# Side chains at a nanobody–antitoxin interface

The target is an addiction module antitoxin from Coriobacteriia, possibly a single domain of the protein.

Target sequence: MTSGAAKQLQSLDRKTLLLVSELIERLDGCENPCMLPNAKKLQGVKNGWRWRSGTYRVLGTVDGSRITIEVFKIGHRRDVYRGL

Starting nanobody (VHH) sequence: QVQLQESGGGLVQAGGSLRLSCAASGSLSKILYMGWYRQAPGKEREFVATILSPRISAYADSVKGRFTISRDNAKNTVYLQMNSLKPEDTAVYYCAVLLLGPSPENPPYQYWGQGTQVTVSS

In silico complex, binder last:
Amino acid sequence: MTSGAAKQLQSLDRKTLLLVSELIERLDGCENPCMLPNAKKLQGVKNGWRWRSGTYRVLGTVDGSRITIEVFKIGHRRDVYRGL
Amino acid sequence: QVQLQESGGGLVQAGGSLRLSCAASGSLSKILYMGWYRQAPGKEREFVATILSPRISAYADSVKGRFTISRDNAKNTVYLQMNSLKPEDTAVYYCAVLLLGPSPENPPYQYWGQGTQVTVSS
Repeated sequence: MTSGAAKQLQSLDRKTLLLVSELIERLDGCENPCMLPNAKKLQGVKNGWRWRSGTYRVLGTVDGSRITIEVFKIGHRRDVYRGL
Repeated sequence: QVQLQESGGGLVQAGGSLRLSCAASGSLSKILYMGWYRQAPGKEREFVATILSPRISAYADSVKGRFTISRDNAKNTVYLQMNSLKPEDTAVYYCAVLLLGPSPENPPYQYWGQGTQVTVSS
């Protein structure tokens, strides 16, 4: 079983990877990324959160200062959940 | 050019631990992630873990809770701490780095190490 996030990252073009990089830097630099305006708590996922940037979404879990990315998808939300 | 040097592989009994290291050097532009993949005999190479920043990582479901990825930015070195190893973890482990080139004409490039063997006996 493999992470959908890894497959998504490998297939992205440069422009989208730059946007992802900017989101990652923002998440890493923020004391509480769950307070960001683009953050939303996930129902049914313990410590689960979603951060949106343009047409893509990053889903992950927050454990103290660490963020574990679970899904990284562009487009339709149904496709985002398939790789969990 | 980018060079990746892996180390830390070996033979270990089930339940044991190993720590892999990979140092990146050369013409390093913007690194999006550093990470680990593995390939068992007769199988496709599969994702293990990546670290996108000191706080942000991703793991394959099969290794969550047992493996921890970390990074020393000063040394451009990524580590994989592998605990509670199982025979199913037996594979060649490859270091990988995804670089964003300096200009829009440069496509993203993923560089691979030569691999280090991890063998977990039952």

The site combines a helical surface, including target Leu9, Arg14, Leu17, Ile24, Glu25 and Asp28, with a strand running through target Ile69 to Val71. Numbering is sequential along each chain and follows no antibody scheme. All structures and binding effects here are computed and would need testing in the laboratory.

Every swap is in the nanobody. Each mutant is made from, and compared with, the current lead, initially the starting design.

## Across the binding loops

What happens when Tyr33Trp, Leu52Ser and Gly101Asp are combined? Tyr33 in CDR1 rests on target Leu9, Leu52 in CDR2 meets target Ile24, and the Gly101 backbone in CDR3 hydrogen-bonds to target Arg14.

Prediction: The modelled interface deteriorates sharply. No reliable binding arrangement emerges, so the new contacts are unknown and no single swap can be blamed.

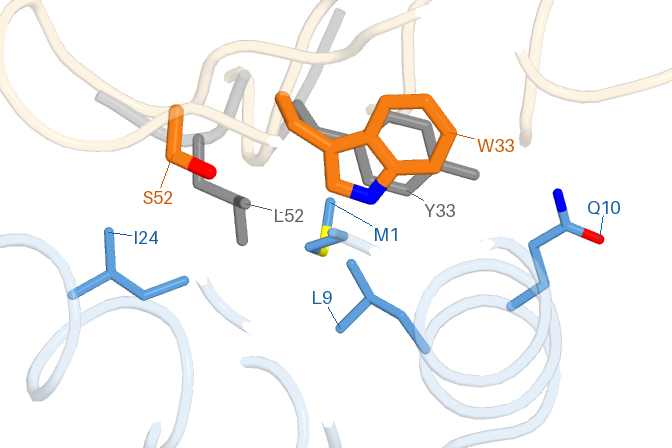
Tyr33Trp and Leu52Ser near target Leu9, Gln10 and Ile24, with old side chains gray, new ones orange and target residues blue. Throughout, dashed lines are the polar contacts of just the one model drawn; the text counts only contacts that most of the models share.

How does Leu100Met fare in CDR3, where leucine lies against target Leu17 and Leu18?

Prediction: The swap is predicted to be neutral and is not kept. Methionine touches both leucines and also target Arg14, suggesting that either hydrophobic side chain can cover this patch.

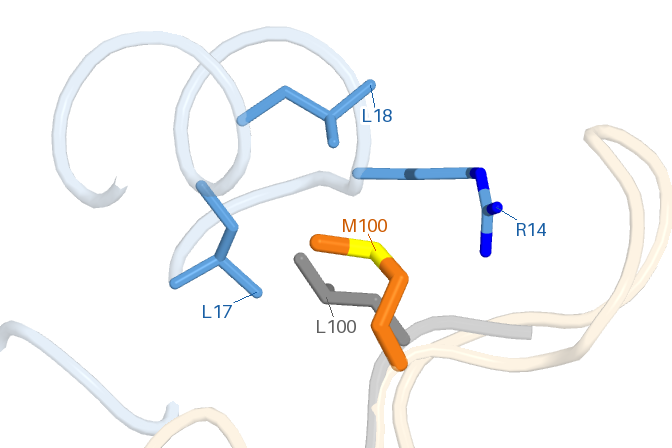
Leu100Met with target Arg14, Leu17 and Leu18.

What follows from Pro54Arg, Ser57Thr and Gly101Leu together? In CDR2, Pro54 grazes target Asp28 and Ser57 pairs its backbone with target Ile67 and Ile69; Gly101 bonds to target Arg14.

Prediction: Predicted binding is reduced. The mutant cannot be placed on the target with any certainty, leaving the cause unresolved.

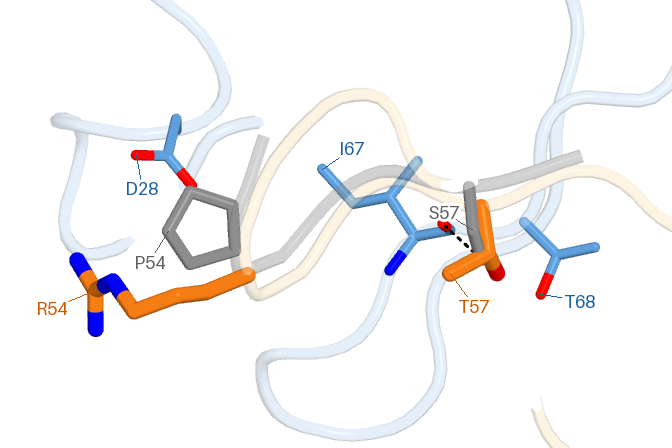
Ser57Thr and Pro54Arg near target Asp28, Ile67 and Thr68.

## CDR1 and the neighboring CDR2

What does Leu32Ile do in CDR1, where leucine sits against target Leu17?

Prediction: It is expected to enhance affinity, and Ile32 enters the current lead. Isoleucine only brushes target Leu17 and Ser21, so added contact does not explain the gain. Its branching close to the backbone may suit the loop's shape.

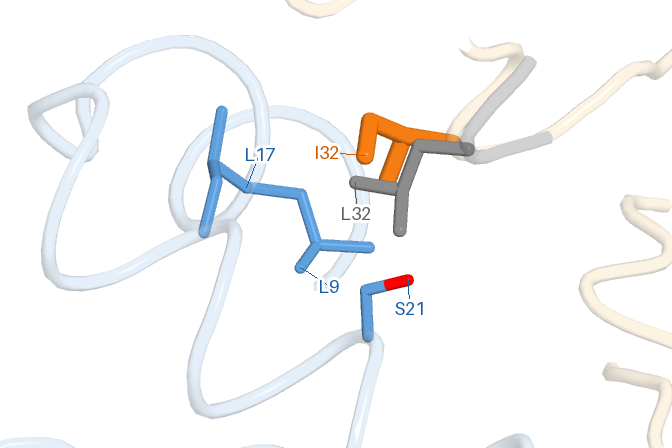
Leu32Ile with target Leu9, Leu17 and Ser21.

What if Ile32Leu accompanies Pro54Arg and Ser57Thr? Ile32 lightly touches target Leu17 and Ser21, Pro54 skims target Asp28, and Ser57 pairs with target Ile67 and Ile69.

Prediction: The combination is predicted to destabilize the complex. Leu32 sits more fully on its partners, Arg54 makes little contact, and Thr57 preserves the pairing, while binder Leu100 loses touch with target Arg14. Undoing the earlier swap could contribute, but the effects are not separable here.

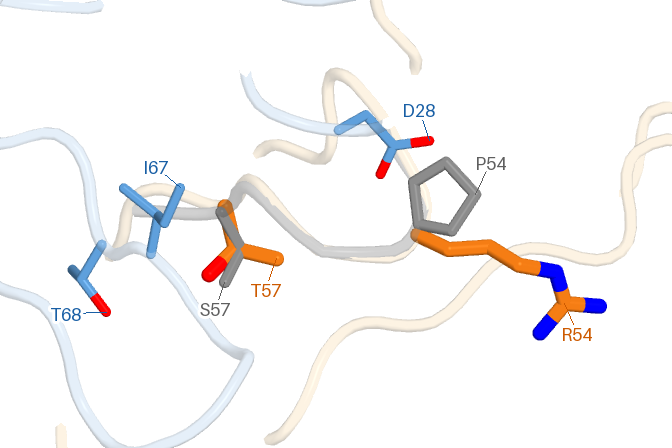
Ser57Thr and Pro54Arg beside target Asp28, Ile67 and Thr68.

## CDR2 between helix and strand

What is the effect of Ile56Tyr? This isoleucine nestles among target Ile24, Leu27, Asp28, Ile67 and Ile69.

Prediction: The swap is predicted to be strongly deleterious. Tyrosine reaches target Val71 and hydrogen-bonds to the target Leu27 backbone, but binder Arg55 and Ser57 lose their backbone pairing with target Ile67, and Arg55 pairs with Ile69 instead. The ring probably demands more room than this hydrophobic pocket comfortably offers.

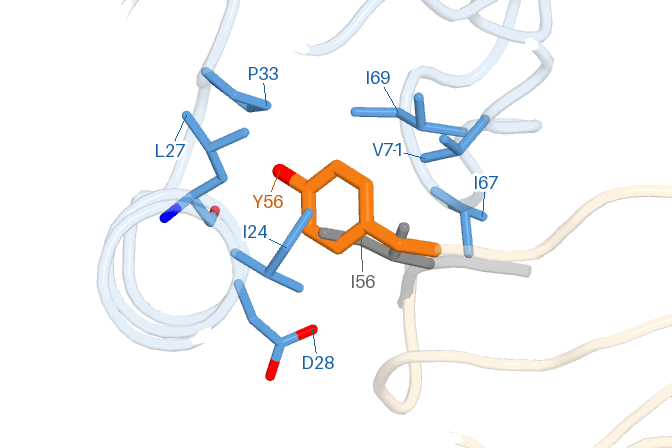
Ile56Tyr among target Ile24, Leu27, Asp28, Ile67, Ile69 and Val71.

How does Ile56Val compare, replacing the same isoleucine between the target's helix and strand?

Prediction: The modelled interface improves, and Val56 is carried forward. Valine retains target Ile24, Ile67 and Ile69 but gives up Leu27 and Asp28, and binder Phe47 leaves target Ser3. A smaller hydrophobic group may let CDR2 settle with less crowding.

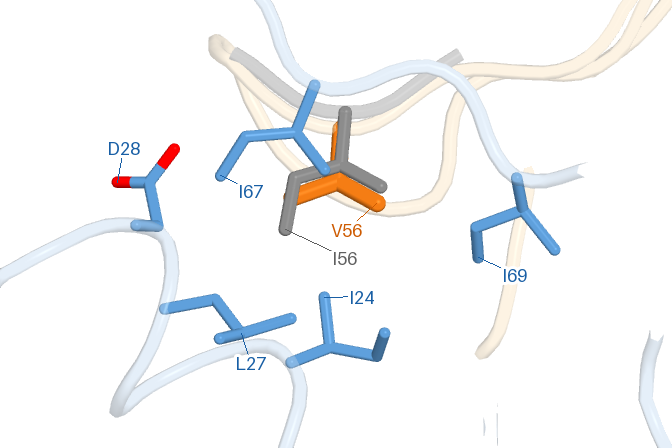
Ile56Val among target Ile24, Leu27, Asp28, Ile67 and Ile69.

What does Tyr59Pro bring? Tyr59 leans on target Thr68 and shares a backbone hydrogen bond with target Met1.

Prediction: Predicted binding is reduced. Proline still meets target Thr68 and bonds through its backbone to target Thr2, but binder Phe47 and Ala58 lose contact with Met1, and binder Leu98 with target Leu17. Proline's rigid backbone, which cannot donate a hydrogen bond, may fit poorly beside the target's N-terminus.

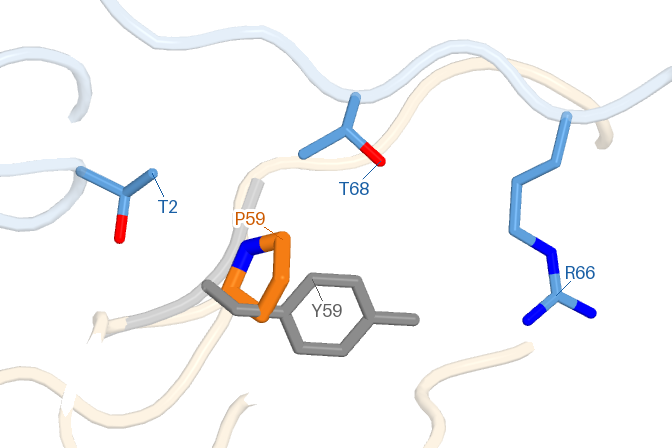
Tyr59Pro with target Thr2, Arg66 and Thr68.

What about Ser53Lys, at a serine that hydrogen-bonds to target Asp28?

Prediction: This swap is expected to reduce affinity. Lysine stretches across target Ile24, Glu25 and Asp28 and forms a salt bridge with Glu25. The hydrogen bond to Asp28 disappears, as does the bond from binder Tyr59 to target Met1. Positive charge alone seems insufficient; which acid it engages may matter.

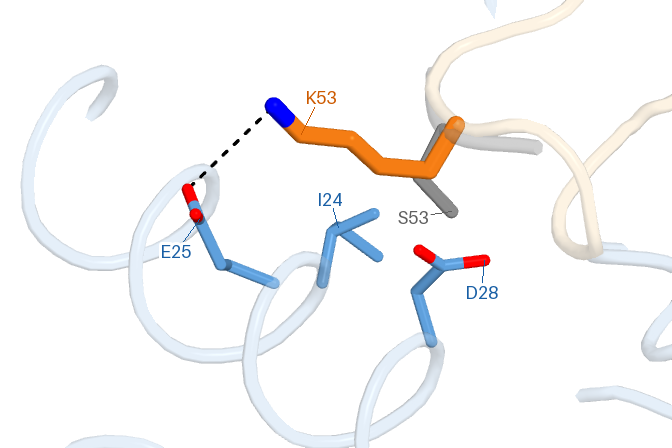
Ser53Lys with target Ile24, Glu25 and Asp28.

How do Ser53Arg, Ala58Ser and Ser103Arg perform together? Ser53 bonds to target Asp28, Ala58 touches target Met1 and Ile69, and the Ser103 backbone in CDR3 bonds to target Arg14.

Prediction: The set is predicted to stabilize the complex, and all three swaps join the current lead. Arg53 forms a salt bridge with target Asp28, Ser58 hydrogen-bonds to the target Val71 backbone, and Arg103 keeps the backbone bond to Arg14. Binder Tyr33 also gains contacts with target Ala6 and Gln10, while binder Lys30 loses its bond to target Ser21. The new polar links plausibly help, but no swap can be credited individually.

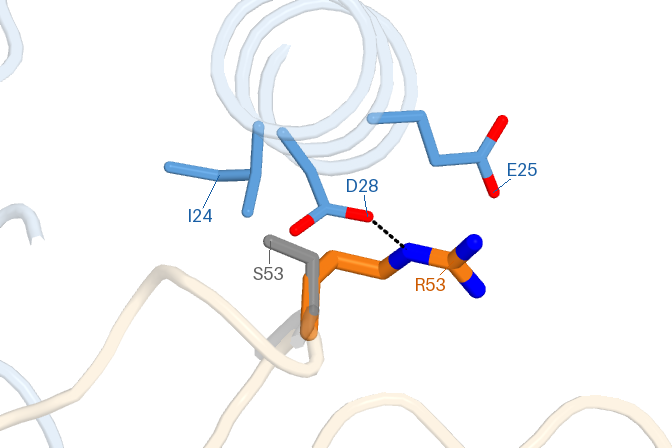
Ser53Arg with target Ile24, Glu25 and Asp28.

What results from Ser57Ala? In the current lead, the Ser57 backbone pairs with target Ile69 and Val71.

Prediction: The modelled interface deteriorates. Alanine keeps the same pairing, so the contacts offer no explanation. The serine hydroxyl might support the local conformation.

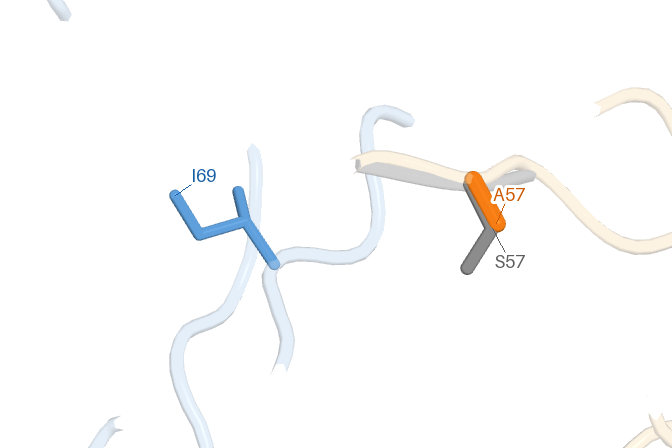
Ser57Ala beside target Ile69.

What happens with Arg55Pro, Val56Ser and Gly101Glu? Arg55 hydrogen-bonds with target Asp28, Cys30, Ile67 and Ile69, largely to their backbones. Val56 contacts target Ile24, Asp28 and Ile69, and Gly101 bonds to target Arg14.

Prediction: Predicted binding is greatly reduced, and modelling finds no dependable complex. Proline removes hydrogen-bond donors, serine puts polarity in a hydrophobic pocket, and glutamate restricts a flexible backbone. Any of these could be responsible.

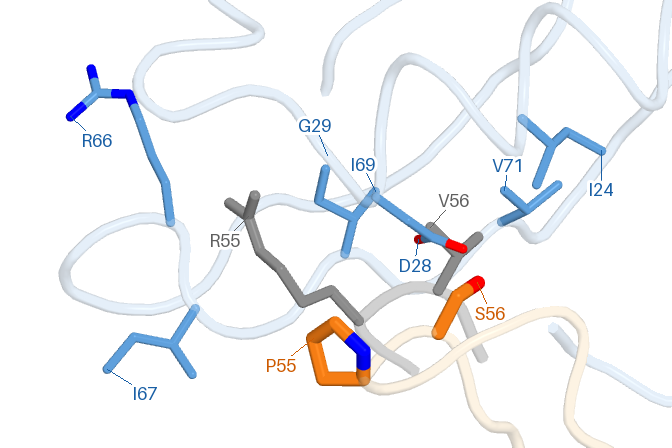
Arg55Pro and Val56Ser near target Ile24, Asp28, Ile67, Ile69 and Val71.

What does Arg53Gln change? The arginine spans target Ile24, Glu25 and Asp28, forming a salt bridge with Asp28.

Prediction: The swap is predicted to be deleterious. Neutral glutamine covers the same residues without the salt bridge, and binder Arg55 and Ser57 lose backbone pairing with target Ile69 and Val71, respectively. Together with the lysine result, this suggests that a direct polar link to Asp28 is valuable.

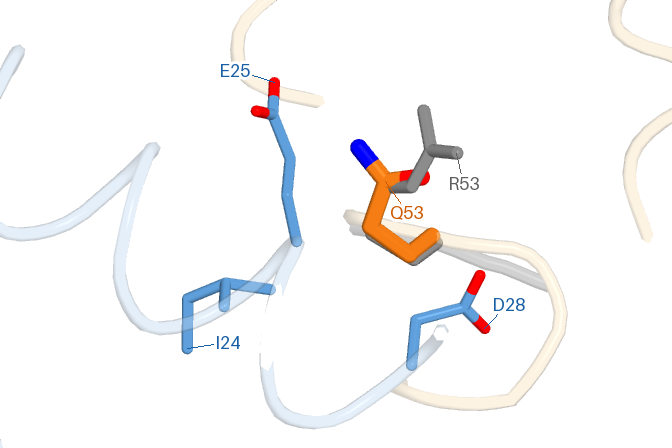
Arg53Gln with target Ile24, Glu25 and Asp28.

How does Pro54Gly fare, given that the proline makes only glancing contact with target Asp28?

Prediction: It is expected to reduce affinity substantially. Glycine adds a backbone hydrogen bond to Asp28, but the salt bridge from binder Arg53 moves to target Glu25, and binder Arg55 loses its bond to target Ile67. Proline probably serves as a brace that positions the neighboring arginines.

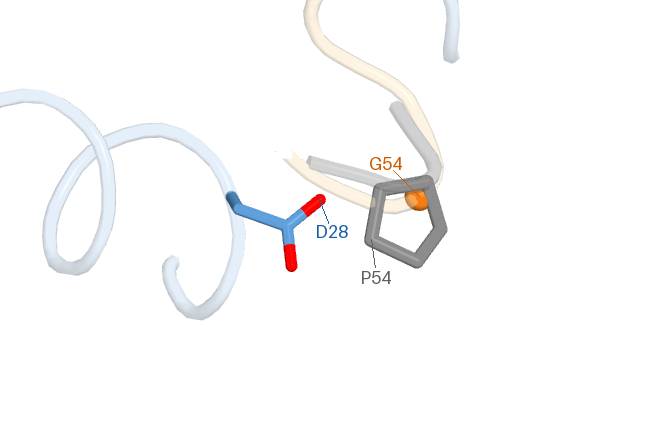
Pro54Gly beside target Asp28.

## CDR3 and CDR1 along the helix

What is the effect of Gly101Ser alone, where the glycine backbone bonds to target Arg14?

Prediction: It is predicted to destabilize the complex. Serine keeps that bond, so the local contacts do not account for the loss, although CDR2 pairing with the target strand shifts. CDR3 may need a backbone shape that glycine adopts most easily, which would also fit the mutants containing aspartate, leucine or glutamate here.

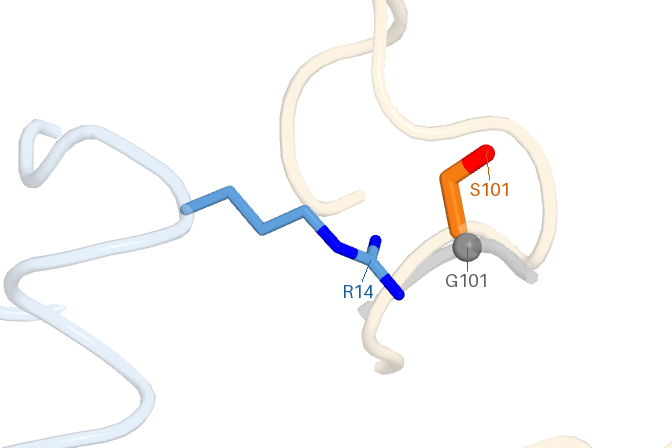
Gly101Ser beside target Arg14.

What does Ile32Leu do by itself, now that isoleucine rests on target Leu17?

Prediction: The modelled interface deteriorates markedly. Leucine also touches Leu17, but framework residue Tyr37 loses its hydrogen bond to target Gln10, and binder Arg55 its bonds to target Ile67 and Ile69. Side-chain shape here may influence how the whole nanobody sits, consistent with the earlier preference for isoleucine.

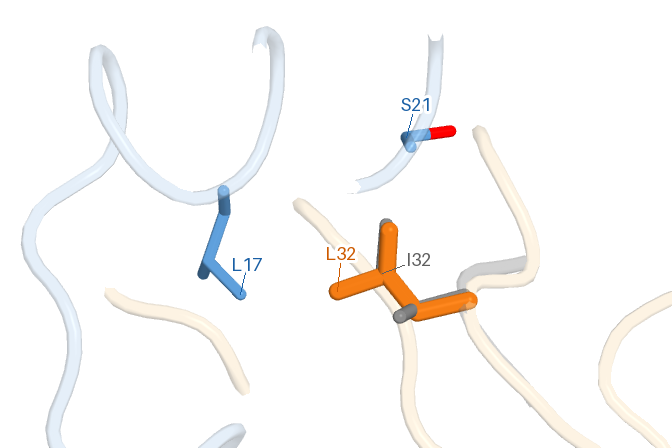
Ile32Leu with target Leu17 and Ser21.

## The complete interface

The best design carries Leu32Ile, Ser53Arg, Ile56Val, Ala58Ser and Ser103Arg. It is predicted to bind far better than the starting nanobody, and its interface is modelled with confidence.

Final sequence: QVQLQESGGGLVQAGGSLRLSCAASGSLSKIIYMGWYRQAPGKEREFVATILRPRVSSYADSVKGRFTISRDNAKNTVYLQMNSLKPEDTAVYYCAVLLLGPRPENPPYQYWGQGTQVTVSS

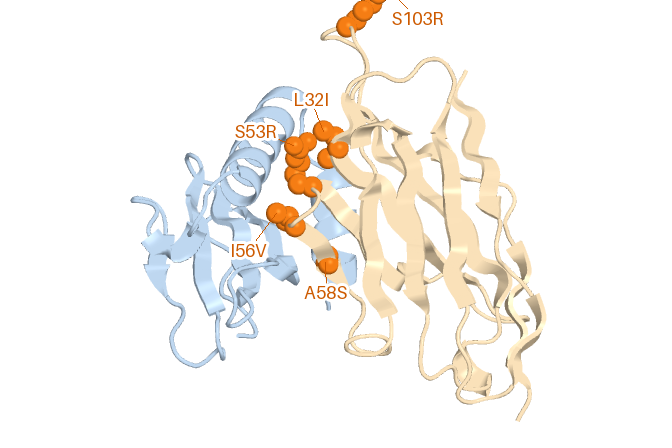
The final complex, with the target pale blue, the binder pale orange and side chains that differ from the start as orange spheres.

## What this target wants

The predictions favor a CDR2 that pairs with the target strand while gripping the adjacent helix. That means compact, hydrophobic Val56 against target Ile24 and Ile69, Arg53 reaching target Asp28, and rigid Pro54. Arg55 supplies a hydrogen-bond network, with Ser57 and Tyr59 preferred farther along the loop. Ser58 and Arg103 are compatible with this interface, though their separate value is unknown.

On the helical surface, the models favor branched Ile32 near target Leu17, leucine or methionine at binder position 100, and Gly101 beside target Arg14. Binder Tyr33, Tyr37 and Leu52 cover target Leu9 and Gln10, while binder Lys30 and Lys64 form salt bridges with target Glu25 and Glu70; none of these was tested alone.

In the binder, the predictions argue against a bulky ring at 56, lysine or glutamine at 53, glycine at 54, alanine at 57, proline at 59, leucine at 32 and replacement of Gly101. They favor side chains that fit the site and appear to preserve loop shape, even when an alternative offers an extra contact.